# A minibinder for a bacterial Mrr domain protein

The target is a bacterial restriction endonuclease type IV Mrr domain-containing protein.

Target sequence: MPELNDWDVPYSVIQFFCRALGGHDKVDSYNRIKDILFIITLKNGKVIKVLLVNEYALGLAAVLRARKEFHEAEYIVTGGNWNGYTPEAKDYGTKNSIGIFNVGEFFGALNWTDPKKYYKKNKHGDPVYSYKSA

Starting binder: QKQKSSEEFDPEFWREETRQFLIESEAFIRENMAKNGGKLTEDDKEEIESAKEDFLEIMLQILLNWLKNQ

Modelled complex:
């Protein structure tokens, strides 16, 4: 019986995240618990806790729900290459030391000393965020 | 239980994920053109380029990790 979650995250999204973790050179190992919570051990010895969701536009209400249901999560990552988050959700995460990312951003963030401070830059050096409106 | 394996590479995974990325890219383009009178904005074009770069980096790292462990 496959593990189930109350967030409607499809297994294909979970599978991609797992394969990307297995391929990332900063990741030593991970455990997946409660279907969508990842306990990731990095090669530098740090352990981070990441909740995987699949919201096209991860909003503040969903972030607050995630904190209530998965209080240990230090990152909330919305799967899919085209998913993102609202400015309100991102701002809340910044103020509360919660990394709010889509999948592509998260794996880029693991290359930084402090992944929670990560942001992408375009070719002109400007910050790029995956903002979506609900 | 810790899960990391040098055997996570699978050519069918690569093909299917690439197909899904293309399907999702088409949907993104179609949806945003519909919102903007049949045209992509410059922000849309940057998002496409950024998503493409992220996807390709992830897929490349999966391959390189597999090759390193052969």
């Amino acid at each position: 019986m496959p593990e189930l979650n109350d967030w409607d995250v499809p297994y294909s999204v979970i599978q991609f995240f797992c394969r990307a973790l297995g391929g990332h050179d900063k990741v030593d190992s991970y455990n997946r618990i409660k279907d969508i919570l990842f306990i990731i051990t990095l090669k530098n010895g740090k352990v981070i806790k990441v909740l995987l969701v699949n919201e096209y536009a991860l909003g503040l209400a969903a972030v607050l729900r995630a904190r209530k249901e998965f209080h240990e999560a230090e990152y909330i990552v919305t799967g899919g290459n085209w998913n993102g988050y609202t400015p309100e959700a991102k701002d809340y995460g910044t103020k509360n030391s919660i990394g709010i990312f889509n999948v592509g951003e998260f794996f880029g963030a693991l290359n930084w000393t402090d992944p929670k401070k990560y942001y992408k830059k375009n070719k002109h050096g400007d910050p790029v965020y995956s903002y979506k409106s609900a | 239980q810790k899960q990391k394996s040098s055997e996570e590479f699978d050519p069918e995974f690569w093909r299917e994920e690439t197909r899904q990325f293309l399907i999702e890219s088409e949907a993104f383009i179609r949806e945003n053109m519909a919102k903007n009178g049949g045209k992509l904005t410059e922000d849309d074009k940057e998002e496409i380029e950024s998503a493409k770069e992220d996807f390709l980096e992830i897929m490349l790292q999966i391959l390189l990790n597999w090759l390193k462990n052969q």

All structures and effects on binding described here are computed predictions, not laboratory measurements.

## The helices facing target F16 and W82

Carrying E17S+E24G, the binder is predicted to attach more firmly than the starting design. Both mutations lie in its first helix. S17 rests against target F16 as the glutamate did, while G24 gives up most of the contact with target W82. The backbone of binder F21 gains a hydrogen bond to W82, suggesting that removing a side chain lets the tryptophan settle against the helix. Binder E7 also gains a salt bridge to target R19, and binder E31 a hydrogen bond to target Y56. Neither mutation can be credited alone, and the pair becomes the current lead.

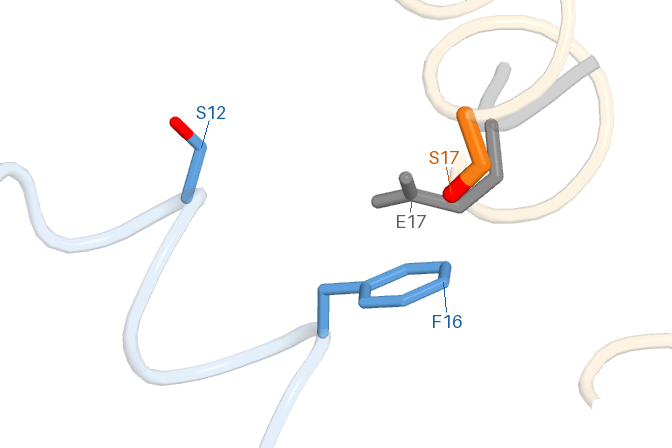
E17S beside target S12 and F16, with the old side chain in gray, the new one in orange and target residues in blue. Only one of the repeated predictions is pictured each time, with dashes for its possible hydrogen bonds; a bond that most other predictions lack is treated as absent in the text.

Predicted binding after F28M+I48T+F55K is far worse than that of the current lead. In the first helix, M28 still lies against target W82, but in the second, T48 only grazes the ring that isoleucine covered. Binder K55 keeps the contact with target F16 and loses the one with N81. Thinner hydrophobic packing and a charge beside an aromatic ring are plausible costs, and the candidate is dropped.

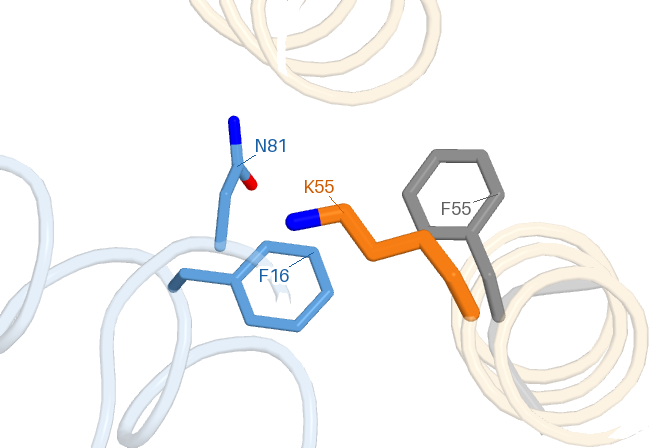
F55K with target F16 and N81.

After E7K+F13K+E42G, the binder is expected to lose affinity relative to the current lead. K7, in the N-terminal loop, forfeits the salt bridge to target R19. In the first helix, F13 spans target Q15, F16 and R19, whereas lysine reaches only the like-charged arginine. G42, in the second helix, loses just a faint contact with target K123. The added positive charge and missing ring near R19 seem the likelier causes.

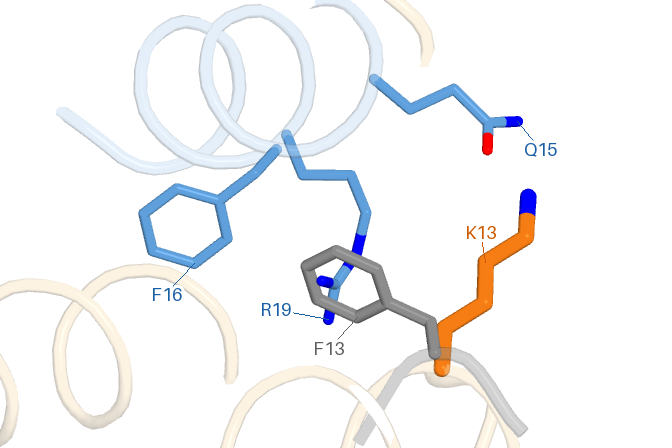
F13K with target Q15, F16 and R19.

D10T+G24L+S25L is expected to weaken binding greatly. In the loop, T10 loses the aspartate's light contacts with target Q15 and R19. Both leucines press on target W82, where glycine and serine took little room, and the backbone hydrogen bond from binder F21 to W82 disappears. Although leucine generally suits an aromatic neighbour, its bulk here may hold the tryptophan away from the helix.

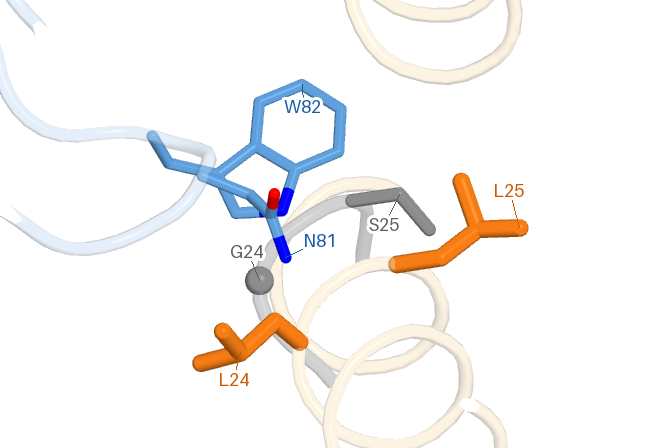
S25L and G24L with target N81 and W82.

## The second helix and the aromatic contacts

With K52R+Q61N in its second helix, the binder is modelled as attaching more firmly than the current lead. Position 52 has no lasting contact with the target as either lysine or arginine. Binder Q61 brushes target G23 and D25, and the shorter asparagine brushes only G23. The contacts do not explain the gain, but both mutations join the current lead.

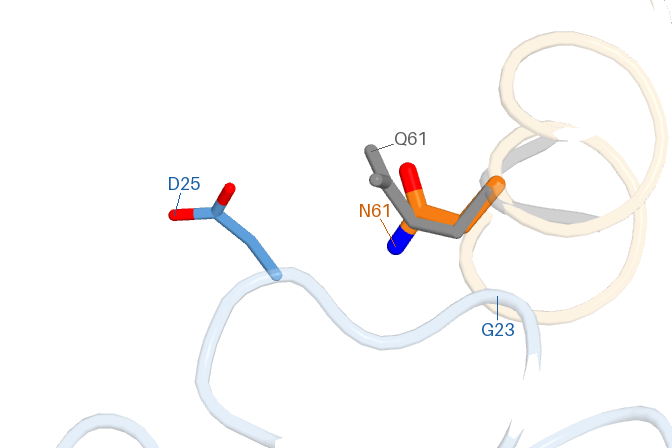
Q61N with target G23 and D25.

Computed binding after F21L+F28A is worse than that of the current lead. Binder F21, in the first helix, lies against target N81 and W82, while leucine scarcely reaches them and loses the backbone hydrogen bond. Binder A28 still touches W82, with much less surface to offer. A new backbone hydrogen bond from binder G24 to W82 apparently cannot make up for the missing rings.

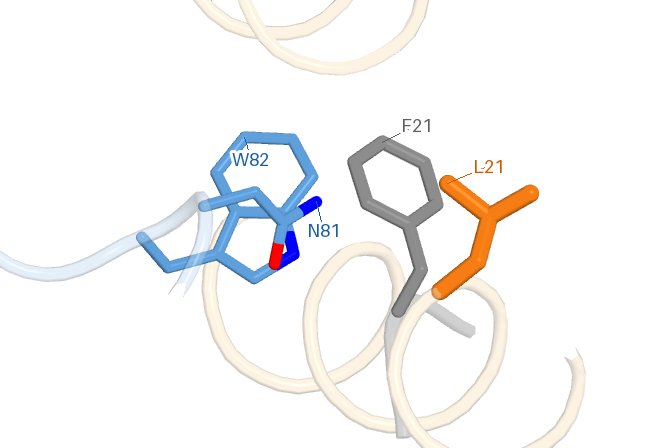
F21L with target N81 and W82.

After E7L+I58F, the binder shows a large predicted loss in affinity relative to the current lead. L7 cannot form the salt bridge to target R19. In the second helix, F58 meets target F16, A20 and F107 just as isoleucine does, but the whole binder shifts, separating its F13 from target Q15 and its S17 from target F16. The ring may be too large for this site, although its effect cannot be separated from that of the lost charge.

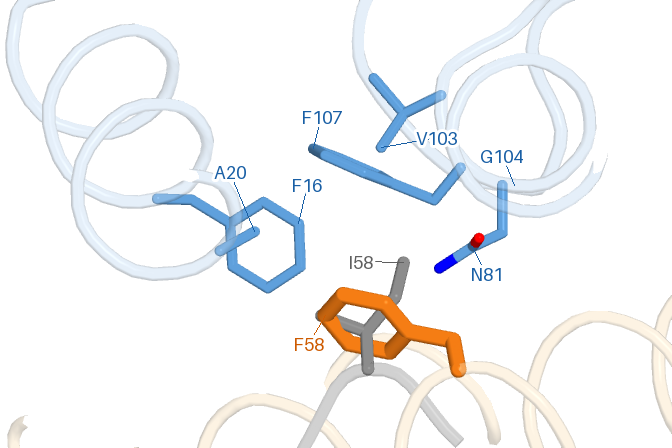
I58F with target F16, A20, N81, V103, G104 and F107.

D10H+G24M is expected to weaken binding sharply. Binder H10 lies against target R19 and hydrogen bonds to it, where aspartate made only light contact. Binder M24 adds packing on target W82, yet the hydrogen bonds from binder F21 to W82 and from binder E31 to target Y56 vanish. Glutamate, leucine and methionine at position 24 all coincide with a missing F21 bond, which suggests that W82 needs the space glycine leaves.

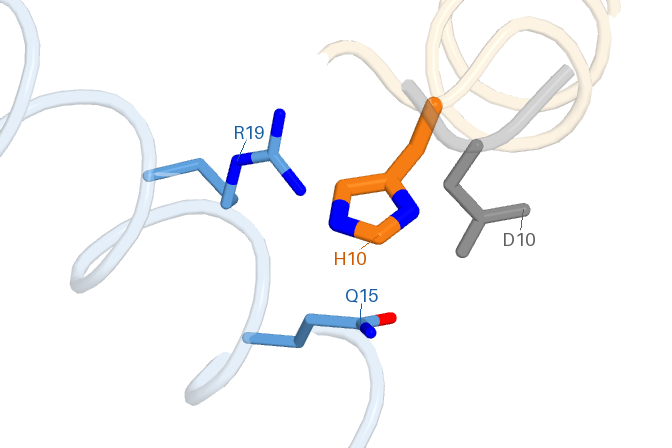
D10H with target Q15 and R19.

## The loop along target Y30

Carrying Q3K+F13V+F28S, the binder is predicted to attach far less firmly than the current lead. Its residue 3 leaves target Y30 for G22 and V27, hydrogen bonding to the backbone of target H24 and V27 but approaching the like charge of target K43. Binder V13 keeps target R19 while losing Q15 and F16, and binder S28 offers target W82 only a small polar group. The loss may owe as much to the missing phenylalanines as to the rearranged loop.

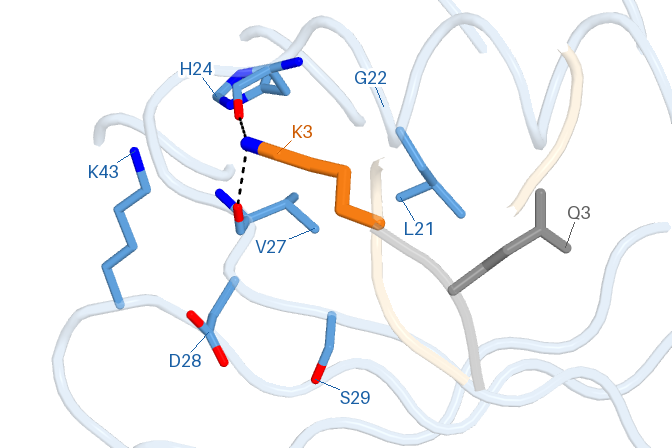
Q3K with target G22, H24, V27, Y30 and K43.

Modelled binding after Q3R+E8H is on par with that of the current lead. Binder R3 lies on target Y30 as glutamine does, and position 8 only skims target R19 before and after. A positive charge at position 3 therefore seems tolerable in itself. Neither mutation is kept.

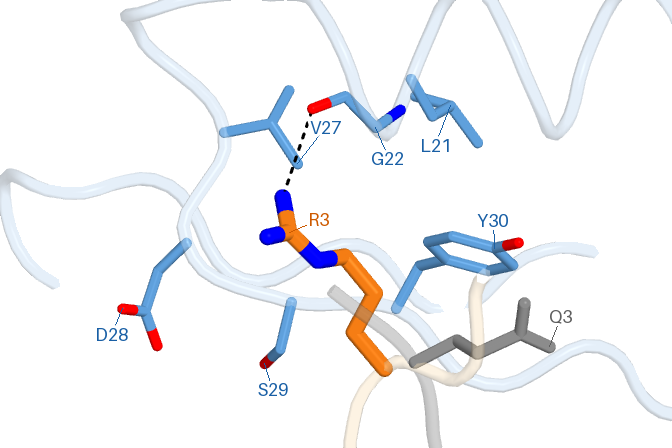
Q3R with target V27, D28, S29 and Y30.

## The target loop from K120 to S133

After S25E+E46D+E47Q, the binder shows a predicted gain in affinity over the current lead. E25 maintains the serine's contact with target W82. In the second helix, E46 only brushes the target loop, whereas the shorter D46 hydrogen bonds to target N122 and nestles against N122 and V128. Binder Q47 trades a salt bridge with target K132 for a hydrogen bond to the backbone of target Y129 and contact with S130. Target K120 gains a salt bridge from binder E53 and loses a hydrogen bond from binder S50. Closely fitted polar groups may suit this loop, and all three mutations enter the current lead.

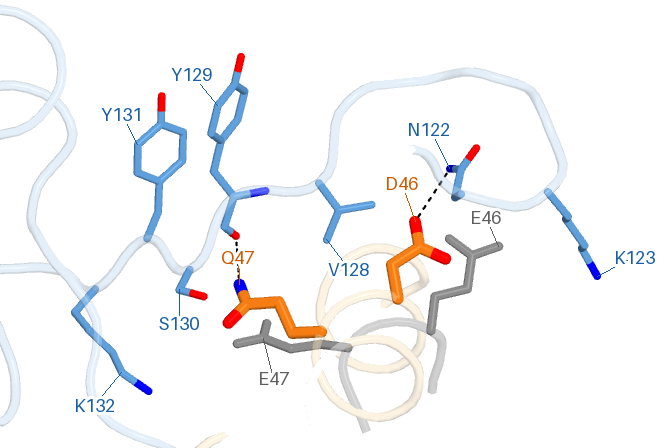
E47Q and E46D with target N122, V128, Y129, S130 and K132.

Q1N+S50A is expected to leave binding about as it is. The binder's first residue loses its faint contacts with target Y30 and N31. In the second helix, A50 settles against target K120, which serine only grazes. Hydrogen bonds also appear from binder K35 to target S133 and from binder Q47 to the backbone of target Y131, but these additions bring no clear advantage, and the current lead stands.

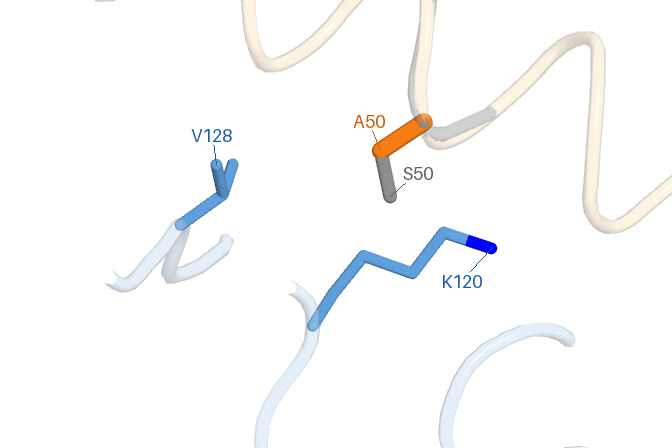
S50A with target K120 and V128.

## The two ends of the binder

Carrying Q1N+S6P, the binder is predicted to attach about as firmly as the current lead. N1 brushes target Y30 and N31 as glutamine does, and also R32. Position 6 makes no stable contact as either serine or proline, so the loop seems to accept a stiffer residue there without benefiting.

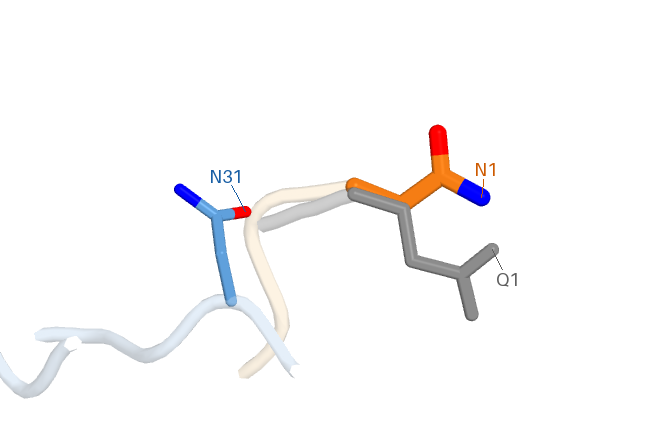
Q1N with target N31.

Predicted binding after Q1N+E7M+N65Y is level with that of the current lead. N1 and M7 make no lasting contact, but little is lost, since E7 in this lead only skims target R19 and G22. Near the end of the second helix, Y65 stays against target G23 and gives up the asparagine's hydrogen bond to the backbone of target G22. That bond appears dispensable.

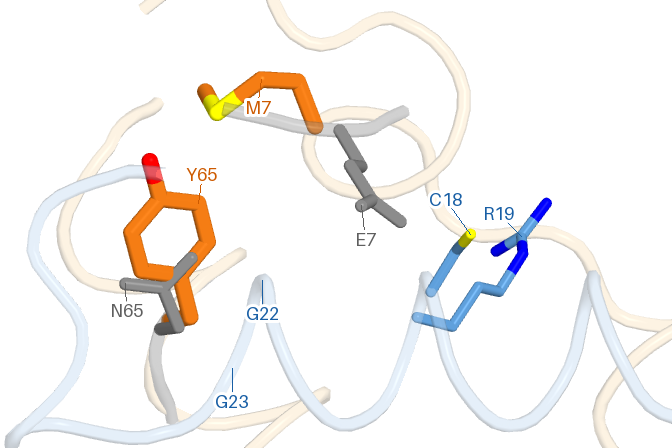
N65Y and E7M with target C18, R19, G22 and G23.

After Q3E+E7M+N65Y, the binder is expected to roughly match the current lead in affinity. E3 loses a side-chain hydrogen bond to target Y30 but preserves the packing and the backbone-to-backbone bond. This time binder M7 rests on target R19 and G22, while binder Y65 again keeps only target G23. These peripheral positions seem to accept quite different chemistry, and the current lead is unchanged.

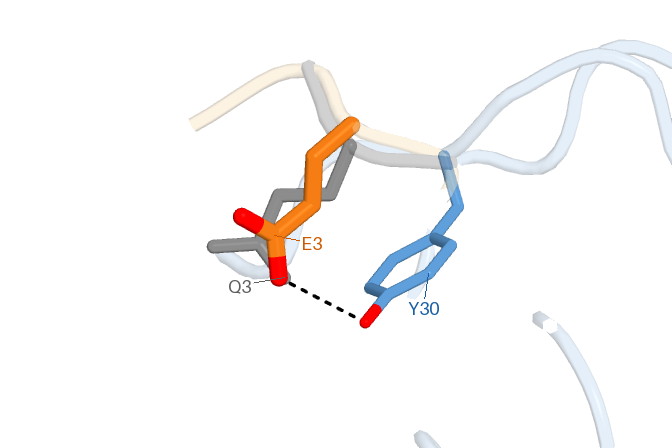
Q3E with target Y30.

## The patch around target F16 and the outer rim

F13Y+E25D+M59G is expected to weaken binding. Binder Y13 touches target Q15 and R19, but exchanges packing on target F16 for a hydrogen bond to its backbone. G59, in the second helix, removes the methionine's contact with F16, and binder S17 loses its own. Binder D25 still meets target W82. Uncovering F16 is the likeliest cost, though no mutation is tested alone.

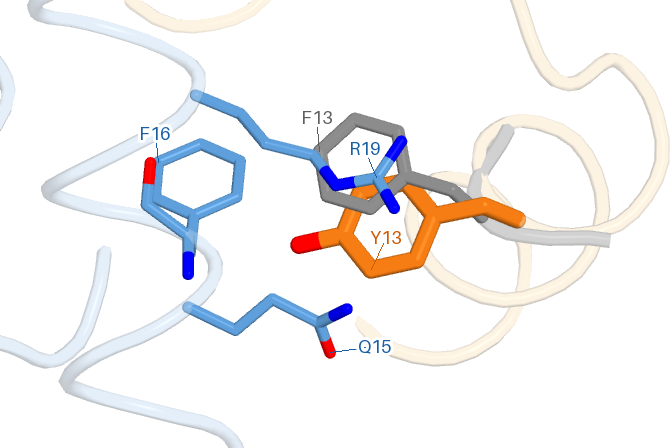
F13Y with target Q15, F16 and R19.

With Q1N+K35R, the binder is modelled as attaching with much the same firmness as the current lead. Its first residue goes from a light touch to a backbone hydrogen bond with target N31. In the first helix, R35 loses the lysine's marginal contact with target S133. Both changes lie at the edge of the interface, and neither is retained.

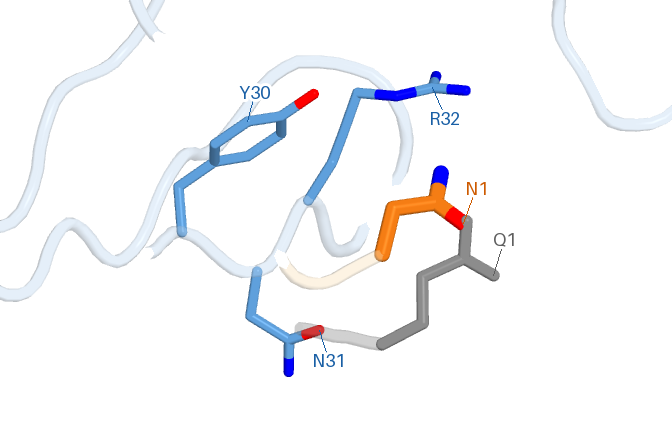
Q1N with target Y30, N31 and R32.

Computed binding after K2Q+D54Y+I58Y is worse than that of the current lead. Binder Q2 sits closer against target Y30 than lysine does. In the second helix, Y54 spreads over target G104, E105, Y118 and K120 and hydrogen bonds to Y118, but sacrifices the salt bridge to K120. Binder Y58 keeps target F16 and hydrogen bonds to N81, leaving A20 and F107, while binder M59 also parts from F16. The new contacts apparently fail to repay the lost ion pair and hydrophobic fit.

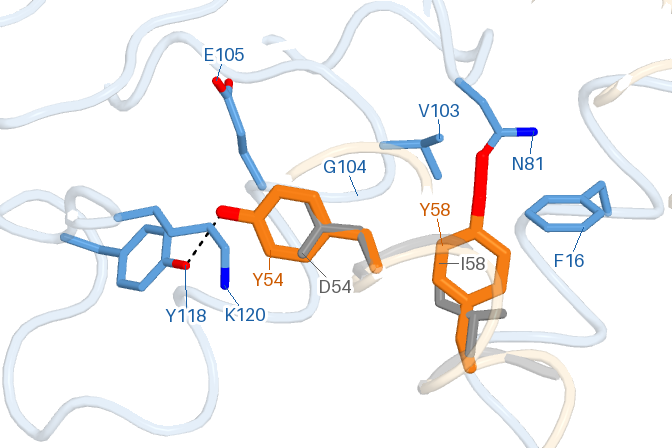
I58Y and D54Y with target F16, N81, G104, E105, Y118 and K120.

## The whole interface

The best design overall carries E17S+E24G+S25E+E46D+E47Q+K52R+Q61N. It is predicted to bind far better than the starting design, and its interface is modelled with confidence.

Final binder: QKQKSSEEFDPEFWRESTRQFLIGEEAFIRENMAKNGGKLTEDDKDQIESAREDFLEIMLNILLNWLKNQ

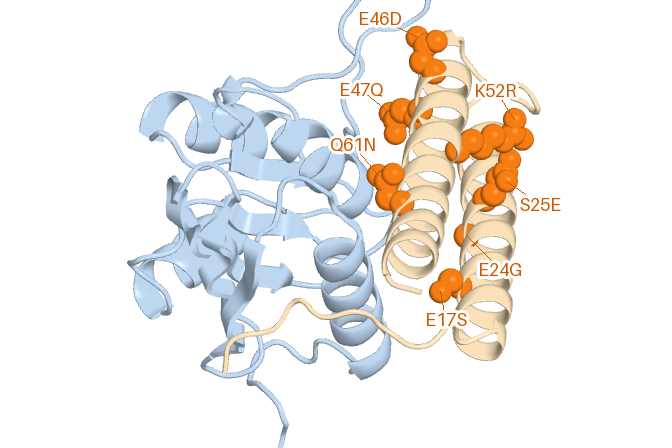
The final complex, with the target in pale blue, the binder in pale orange and side chains that differ from the start as orange spheres.

The predictions favor hydrophobic cover over two aromatic residues of the target. Around target F16, the binder supplies F13, F55, I58 and M59, with I62 on neighbouring target R19 and A20. Around target W82, it supplies F21, F28, I48 and A51, while glycine at position 24 appears to leave room for the F21 backbone hydrogen bond.

At the rim, the favored side chains are polar. Binder D10 pairs with target R19, binder E53 and D54 with target K120, and binder E31 with target Y56. Binder D46 and Q47 hydrogen bond to the target loop at N122 and Y129. Binder positions 1, 3, 6, 8, 35, 50 and 65 each tolerate at least one replacement.

Because every candidate combines mutations, advice on single positions remains an inference. With that limit, the predictions argue against bulk at binder position 24, an aromatic ring at 58, replacing the phenylalanines at 13, 21, 28 or 55, and stripping the side chain from 59. Extra hydrogen bonds are not predicted to rescue a binder that has lost its fit around target F16 or W82.